Mutating a minibinder against a DUF4440 domain-containing protein

The starting design was an 87-residue helical minibinder that laid its first two helices against a DUF4440 domain-containing protein from Sphingobacteriaceae.

Target: MPNTLSDQETILLIAELEEKLLDGFKKTDLPTLDLLFADGMLFHDQYGNVLDKEMDMEAYRTGMVRINKIDVSRREIRVFESIVIVSACLFIKGSYSDILLNGKYQWLRVWGKVREEWKVISASCTSISV

Starting binder: SNPALAILMRFLPILLRLLAEAAKALKSEEDKKRLRKEFKKYARKFVKAVKKGGDSDPEEIEKELRKIVEEFKKALEKILEESKKKQ

The two are predicted to dock like this:
């Protein structure tokens, strides 16, 4: 008999996974990031580039991206059965190839069930003017 | 906005994609580390080219970045070829 969580239970689970994901970014926790990113994940960065999981993992592995601080100011989580959409406003301190990324970013992240595990299947990021 | 920064950020993913594809082709962690060391070297060349260019014509900055991409491709080909000799 399959275990099906209520929407409320799924929201709490995704919130916990989001915390693990953000901590993984801050600590460059490659095993955690590898586990949480779906194979085939697509990411749109704040410059309009399209990256996949392998590119994103290499960016962290090489130190091209380093995240020092993440503060979540607003987060909404919406459940659509096997898809969960997360909208979050993040304040980030970090760097991208020696360029400081300090500022606010609006993130849209999609979690999907892949072989009964929740994984990030896509994400996009937009800079917020201050 | 800073046009030189925009050019840099548009071109950096080109190096990153080349790195990711080459890393899939390598089997040893030693070869992958060597590959990543080369990537870091060429990423620094990108940043230096953009800083040196300053207010230069964007087309001249793009030309220099494309030259660096070709140099990185040659470095990757050498690593991949040497990896095959070990197999």

Helix 1 supplied most of the interface. Its Leu5, Leu8, Met9 and Leu12 covered a hydrophobic patch formed by target Tyr47, Met64, Tyr96 and Ile99, while its Leu16, Leu19 and Ala20 followed the target helix bearing Glu54, Met55 and Glu58. From helix 2, Arg36, Phe39 and Lys40 gathered around target Thr62.

All structures and binding changes here were computed, and none was checked by experiment. Each mutant was built on and compared with the template, meaning the best design up to that point.

1. Leu5Gln+Arg17Leu+Leu19Phe altered helix 1, where Leu5 touched target Ile99, Arg17 salt-bridged target Asp52 and leaned on Met55, and Leu19 met target Glu58. The combination likely disfavored complex formation strongly. No reliable pose emerged, so there were no new contacts to explain the drop.

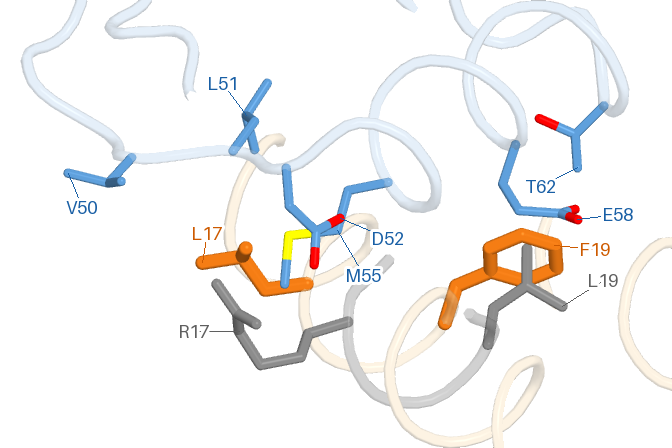
Leu19Phe and Arg17Leu, with old side chains in gray, new ones in orange, and target residues including Asp52, Met55 and Glu58 in blue. These views use one predicted model apiece and draw its polar contacts as dashes; the discussion ignores those that don't recur across predictions.

2. Arg17Ile+Leu19Met replaced the arginine paired with target Asp52 and the leucine beside target Glu58. The predicted effect on the binder's hold: much looser. Ile17 still reached target Met55 and Met19 added target Thr62, but the salt bridge vanished and binder Ala20 left target Glu54. Losing the charge pair may have cost more than the added packing returned.

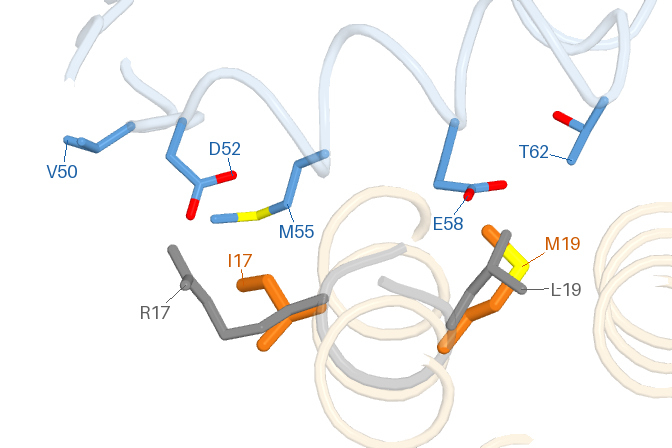
Leu19Met and Arg17Ile beside target Asp52, Met55, Glu58 and Thr62.

3. Leu5Glu+Arg17Met+Lys24Phe changed the residues facing target Ile99, Asp52 and Glu54, respectively. For this mutant, modelled association was disfavored relative to the template. Glu5 stayed against target Ile99, Met17 kept only target Met55, and Phe24 found no lasting partner. A carboxylate against a hydrophobic side chain and the missing salt bridge were both plausible costs.

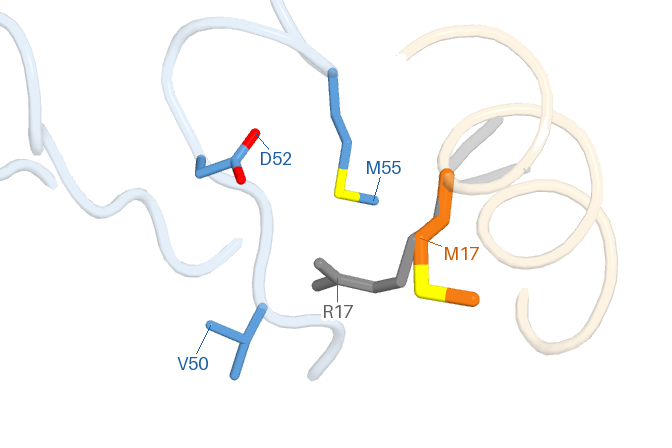
Arg17Met with target Val50, Asp52 and Met55.

4. Lys37Glu+Gly54Ile changed a helix 2 residue and a loop residue of the binder, neither in regular contact with the target. The pair likely left complex formation essentially unaffected. The replacements also stayed clear of the target, which probably explained why even a charge reversal mattered so little. Neither was kept.

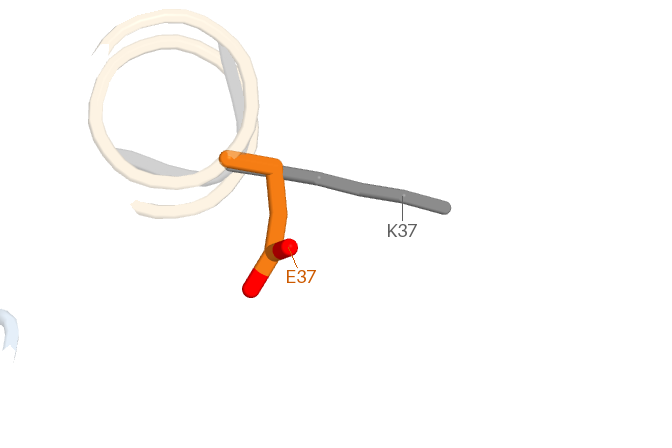
Lys37Glu, with no target residue near enough to draw.

5. Pro13Ser+Ala20Leu+Arg36Asn involved both contact helices. Pro13 had rested on target Asn49 and Ala20 on target Glu54 and Met55, while Arg36 paired with target Glu58 and lay along Arg61 and Thr62. The computed hold was far looser. Leu20 kept the alanine's partners, but Ser13 and Asn36 only grazed the target. That thinner contact and the lost Arg36 salt bridge may have outweighed a new bridge from binder Lys24 to target Glu54.

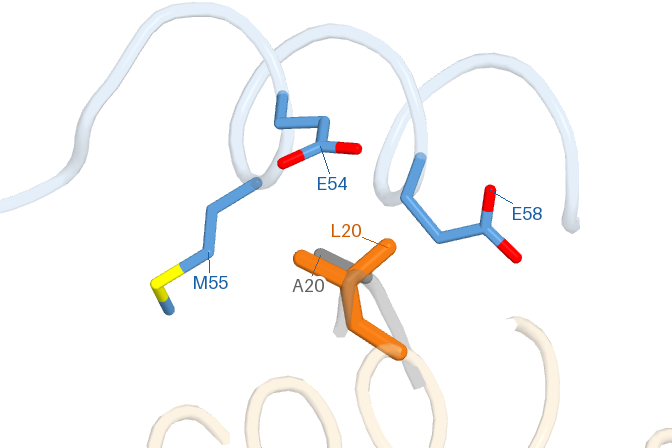
Ala20Leu facing target Glu54, Met55 and Glu58.

6. Leu12Tyr+Arg36Tyr+Phe39Val replaced the leucine on target Met64 and Tyr96, the arginine bridging to target Glu58, and the phenylalanine over target Thr62 and Met64. Association was predicted to be strongly disfavored relative to the template. Tyr12 added target Ser97, Tyr36 retained packing without the salt bridge, and Val39 hardly reached target Met64. Binder Ala20 also lost target Met55. Any of the three mutations could have contributed.

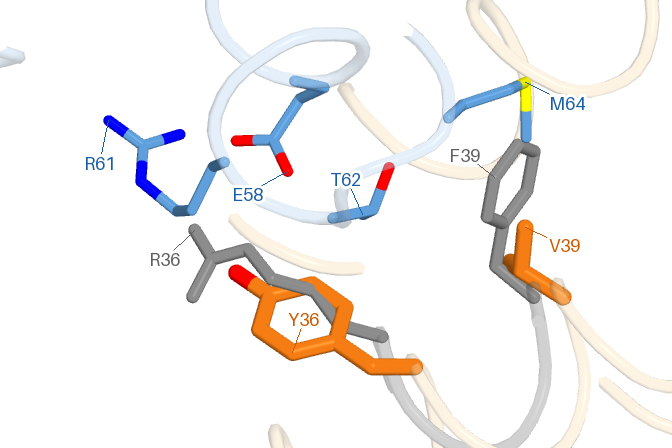
Arg36Tyr and Phe39Val near target Glu58, Arg61, Thr62 and Met64.

7. Leu5Asn+Leu19His put polar side chains where leucines had touched target Ile99 and Glu58. The mutations likely disfavored complex formation. Asn5 remained on target Ile99, and His19 hydrogen-bonded to target Glu58 and touched Thr62, but binder Arg36 lost its salt bridge. The histidine may have competed for that carboxylate, and asparagine was probably a poor match for a hydrophobic neighbor.

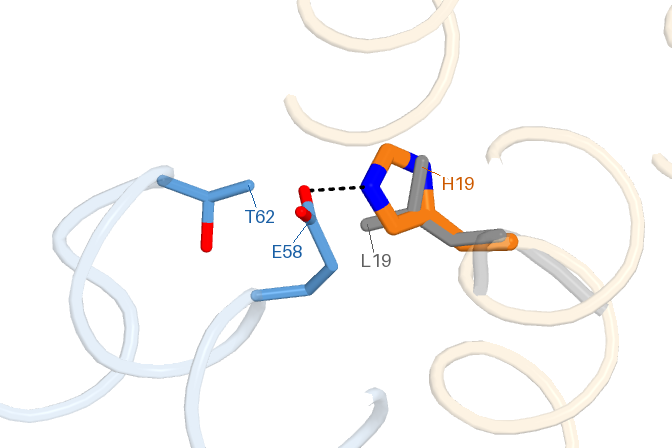
Leu19His alongside target Glu58 and Thr62.

8. Pro13Ser+Leu16Met+Ala20Arg ran along one face of helix 1. Pro13 had met target Asn49, Leu16 had nestled among target Met55, Glu58, Ala59 and Met64, and Ala20 had faced target Glu54 and Met55. The expected effect on the hold: much looser. The binder could not be placed with confidence, so crowding by the long Arg20 remained only a guess.

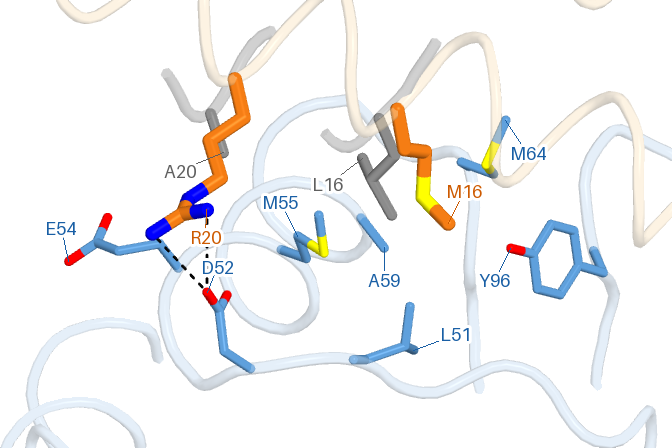
Leu16Met and Ala20Arg among target residues including Glu54, Met55, Ala59 and Met64.

9. Leu12Ile+Ala20Asn+Lys40His changed the leucine against target Met64 and Tyr96, the alanine against target Glu54 and Met55, and the lysine against target Thr62. This binder's predicted association was heavily disfavored compared with the template. It had no dependable docked arrangement, so contacts could not say which mutation was responsible.

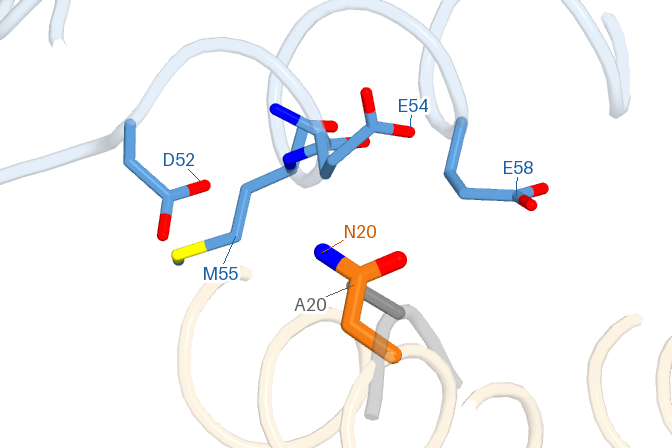
Ala20Asn near target Asp52, Glu54, Met55 and Glu58.

10. Lys40Arg+Ile79Val swapped the lysine on target Thr62 and a helix 3 residue outside the interface. Complex formation was likely about unchanged. Arg40 kept target Thr62 and added a hydrogen bond to its backbone, while Val79 stayed uninvolved. Such a bond may gain little when water can satisfy the same groups. The starting design remained the template.

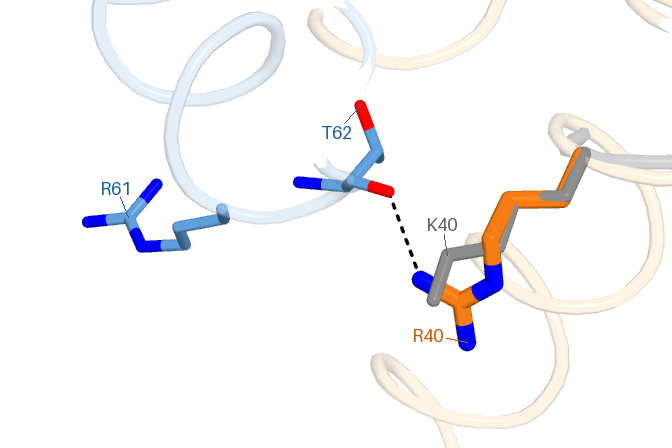
Lys40Arg beside target Arg61 and Thr62.

11. Leu5Ile+Pro13Thr replaced residues touching target Ile99 and Asn49, respectively. The modelled hold was tighter, and this mutant became the template. Ile5 spanned target Tyr47 and Ile99, and Thr13 reached target Leu51 as well as Asn49. Binder Leu12 gained target Ser97, although Met9 lost its backbone hydrogen bond to target Asn49. Broader packing probably helped, and removing a mid-helix proline may have let the helix settle differently, but the two mutations were not tested apart.

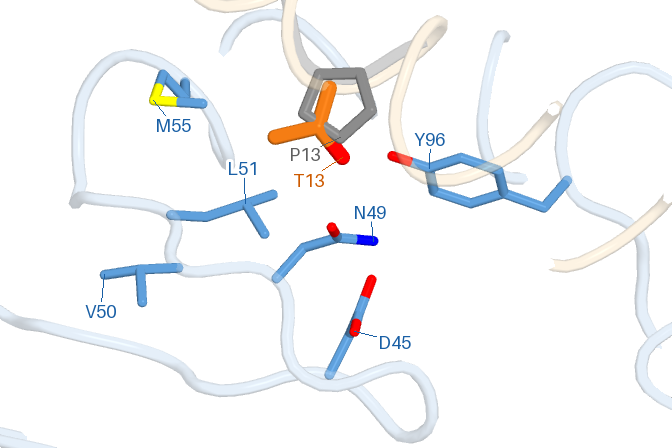
Pro13Thr with target residues including Asn49, Leu51 and Met55.

12. Ala6Asn+Ala20Gly+Lys40Glu changed an alanine brushing target Tyr47, the alanine on target Glu54 and Met55, and the lysine on target Thr62. Together they likely disfavored complex formation by a wide margin. Asn6 stayed peripheral, Gly20 had no persistent contact, Glu40 only skimmed target Thr62, and binder Ile5 lost target Tyr47. Glycine removed a packing methyl and may have weakened the helix, though the charge reversal could also have mattered.

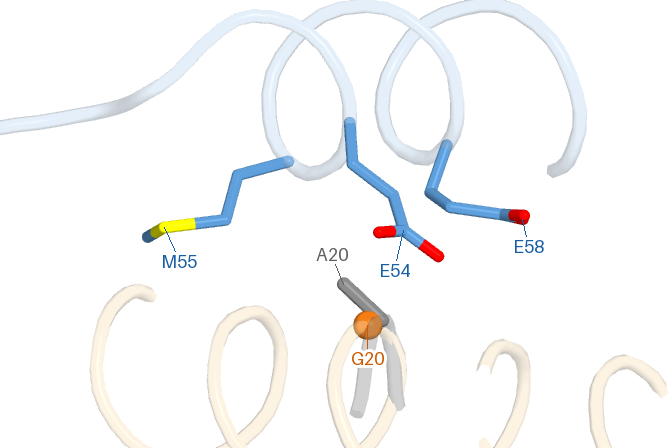
Ala20Gly opposite target Glu54, Met55 and Glu58.

13. Ile5Leu+Thr13Pro+Ser83Ala restored two starting residues and changed a noncontacting serine in helix 3. Ile5 had covered target Tyr47 and Ile99, and Thr13 target Asn49 and Leu51. Computed association was disfavored relative to the template. Leu5 lost target Tyr47 and Pro13 lost target Leu51, while the Met9 backbone hydrogen bond returned. With Ala83 away from the target, this suggested that the Ile5 and Thr13 pair was worth more than that bond.

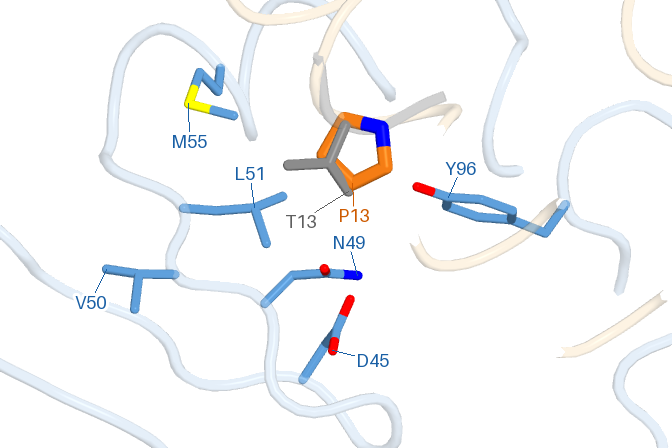
Thr13Pro with target residues including Asn49, Leu51 and Met55.

14. Met9Phe+Phe39Val+Ala43Ser replaced the methionine on target Tyr47 and Tyr96, the phenylalanine on target Thr62 and Met64, and an alanine just reaching target Ser97. The predicted effect on the hold: tighter, making this the new template. Phe9 kept both tyrosines and added target Ile99 and Leu101. Val39 only brushed target Met64, which Ser43 now contacted. Binder Ala6 settled onto target Tyr47, and Lys40 left target Thr62. An aromatic ring filling the hydrophobic patch was a plausible explanation, although no mutant isolated it.

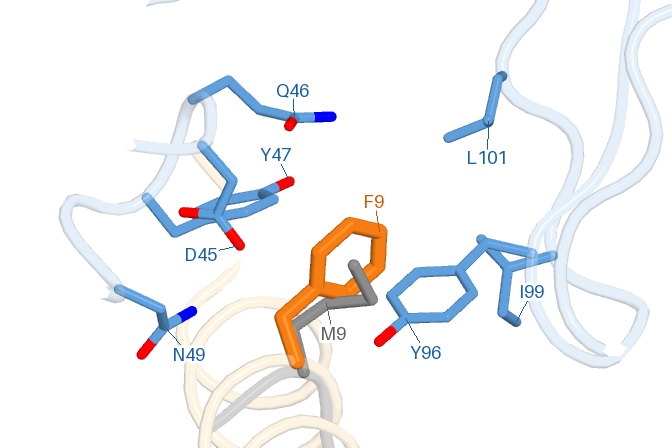
Met9Phe among target residues including Tyr47, Tyr96, Ile99 and Leu101.

15. Ile5Met+Leu16His changed the isoleucine across target Tyr47 and Ile99 and the leucine surrounded by target Met55, Glu58, Ala59 and Met64. The pair likely disfavored complex formation. Met5 lost target Ile99, and His16 lost target Met55 while gaining a hydrogen bond to Tyr96. Binder Leu12 also came off target Met64. The new bond may not have repaid the cost of burying a polar ring and disturbing the nearby packing.

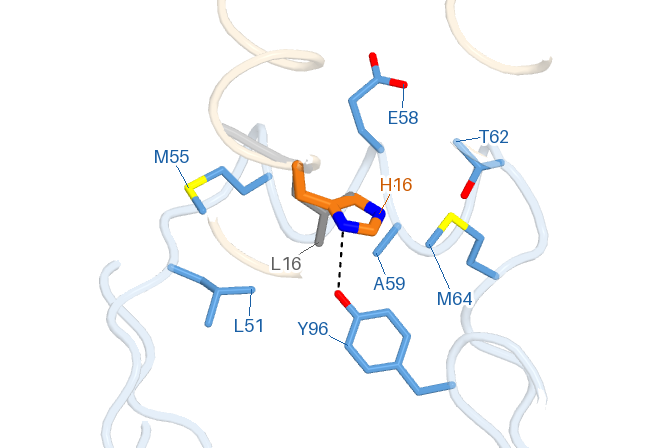
Leu16His amid target residues including Met55, Glu58, Met64 and Tyr96.

16. Arg17Trp+Leu19Thr+Ala20Asp was made on a template whose Arg17 hydrogen-bonded to the backbone of target Val50 and touched Met55. Leu19 had met target Glu58, and Ala20 target Glu54 and Met55. Association was predicted to be greatly disfavored relative to the template. Trp17 kept only target Met55, Thr19 stayed on target Glu58, Asp20 touched only target Glu54, and binder Arg36 lost its salt bridge. Repulsion between Asp20 and the acidic target helix probably compounded the lost polar contacts.

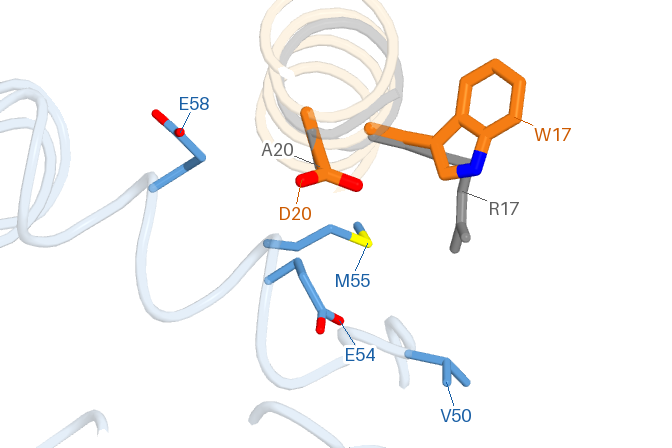
Ala20Asp and Arg17Trp near target Val50, Glu54, Met55 and Glu58.

The best design was mutant 14, carrying Leu5Ile+Met9Phe+Pro13Thr+Phe39Val+Ala43Ser. Its predicted binding was far better than that of the starting design, and its interface was modelled with confidence.

Final binder: SNPAIAILFRFLTILLRLLAEAAKALKSEEDKKRLRKEVKKYSRKFVKAVKKGGDSDPEEIEKELRKIVEEFKKALEKILEESKKKQ

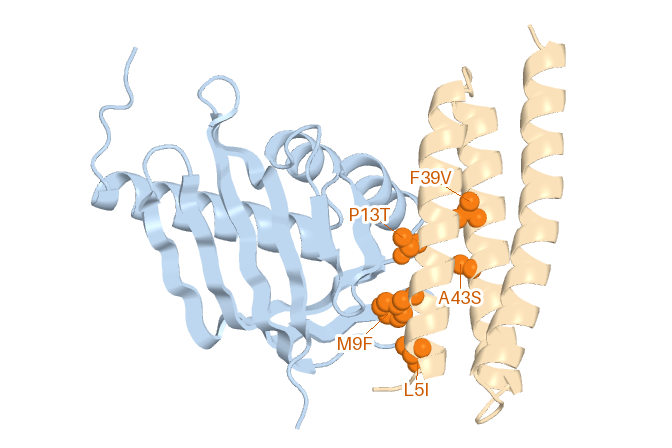
The whole final complex, with the target in pale blue, the binder in pale orange and the side chains that differ from the start as orange spheres.

For this target, the predictions favored broad hydrophobic coverage of the patch around its Tyr47, Tyr96 and Ile99, supplied by binder Ile5, Leu8, Phe9 and Leu12. Further along helix 1, they favored Thr13 against target Asn49 and Leu51, and Leu16 between target Met55 and Met64. The gains came in groups, Ile5 with Thr13 and Phe9 with Val39 and Ser43, so individual credit stayed uncertain. Val39 also appeared in a much poorer mutant, a reminder not to judge one mutation by its companions.

Around the target's acidic helix, the predictions favored keeping binder Arg17 for a salt bridge or backbone hydrogen bond, Arg36 for pairing with target Glu58, Leu19 for packing, and the small Ala20 for a close fit. Every mutant that changed Ala20 fared far worse, though each carried other mutations too. The things to avoid, by these predictions, were polar residues at binder positions 5 and 16, loss of either arginine, and added bulk, charge or glycine at position 20. A new hydrogen bond was no guarantee of improvement, and mutations away from the interface brought no evident benefit.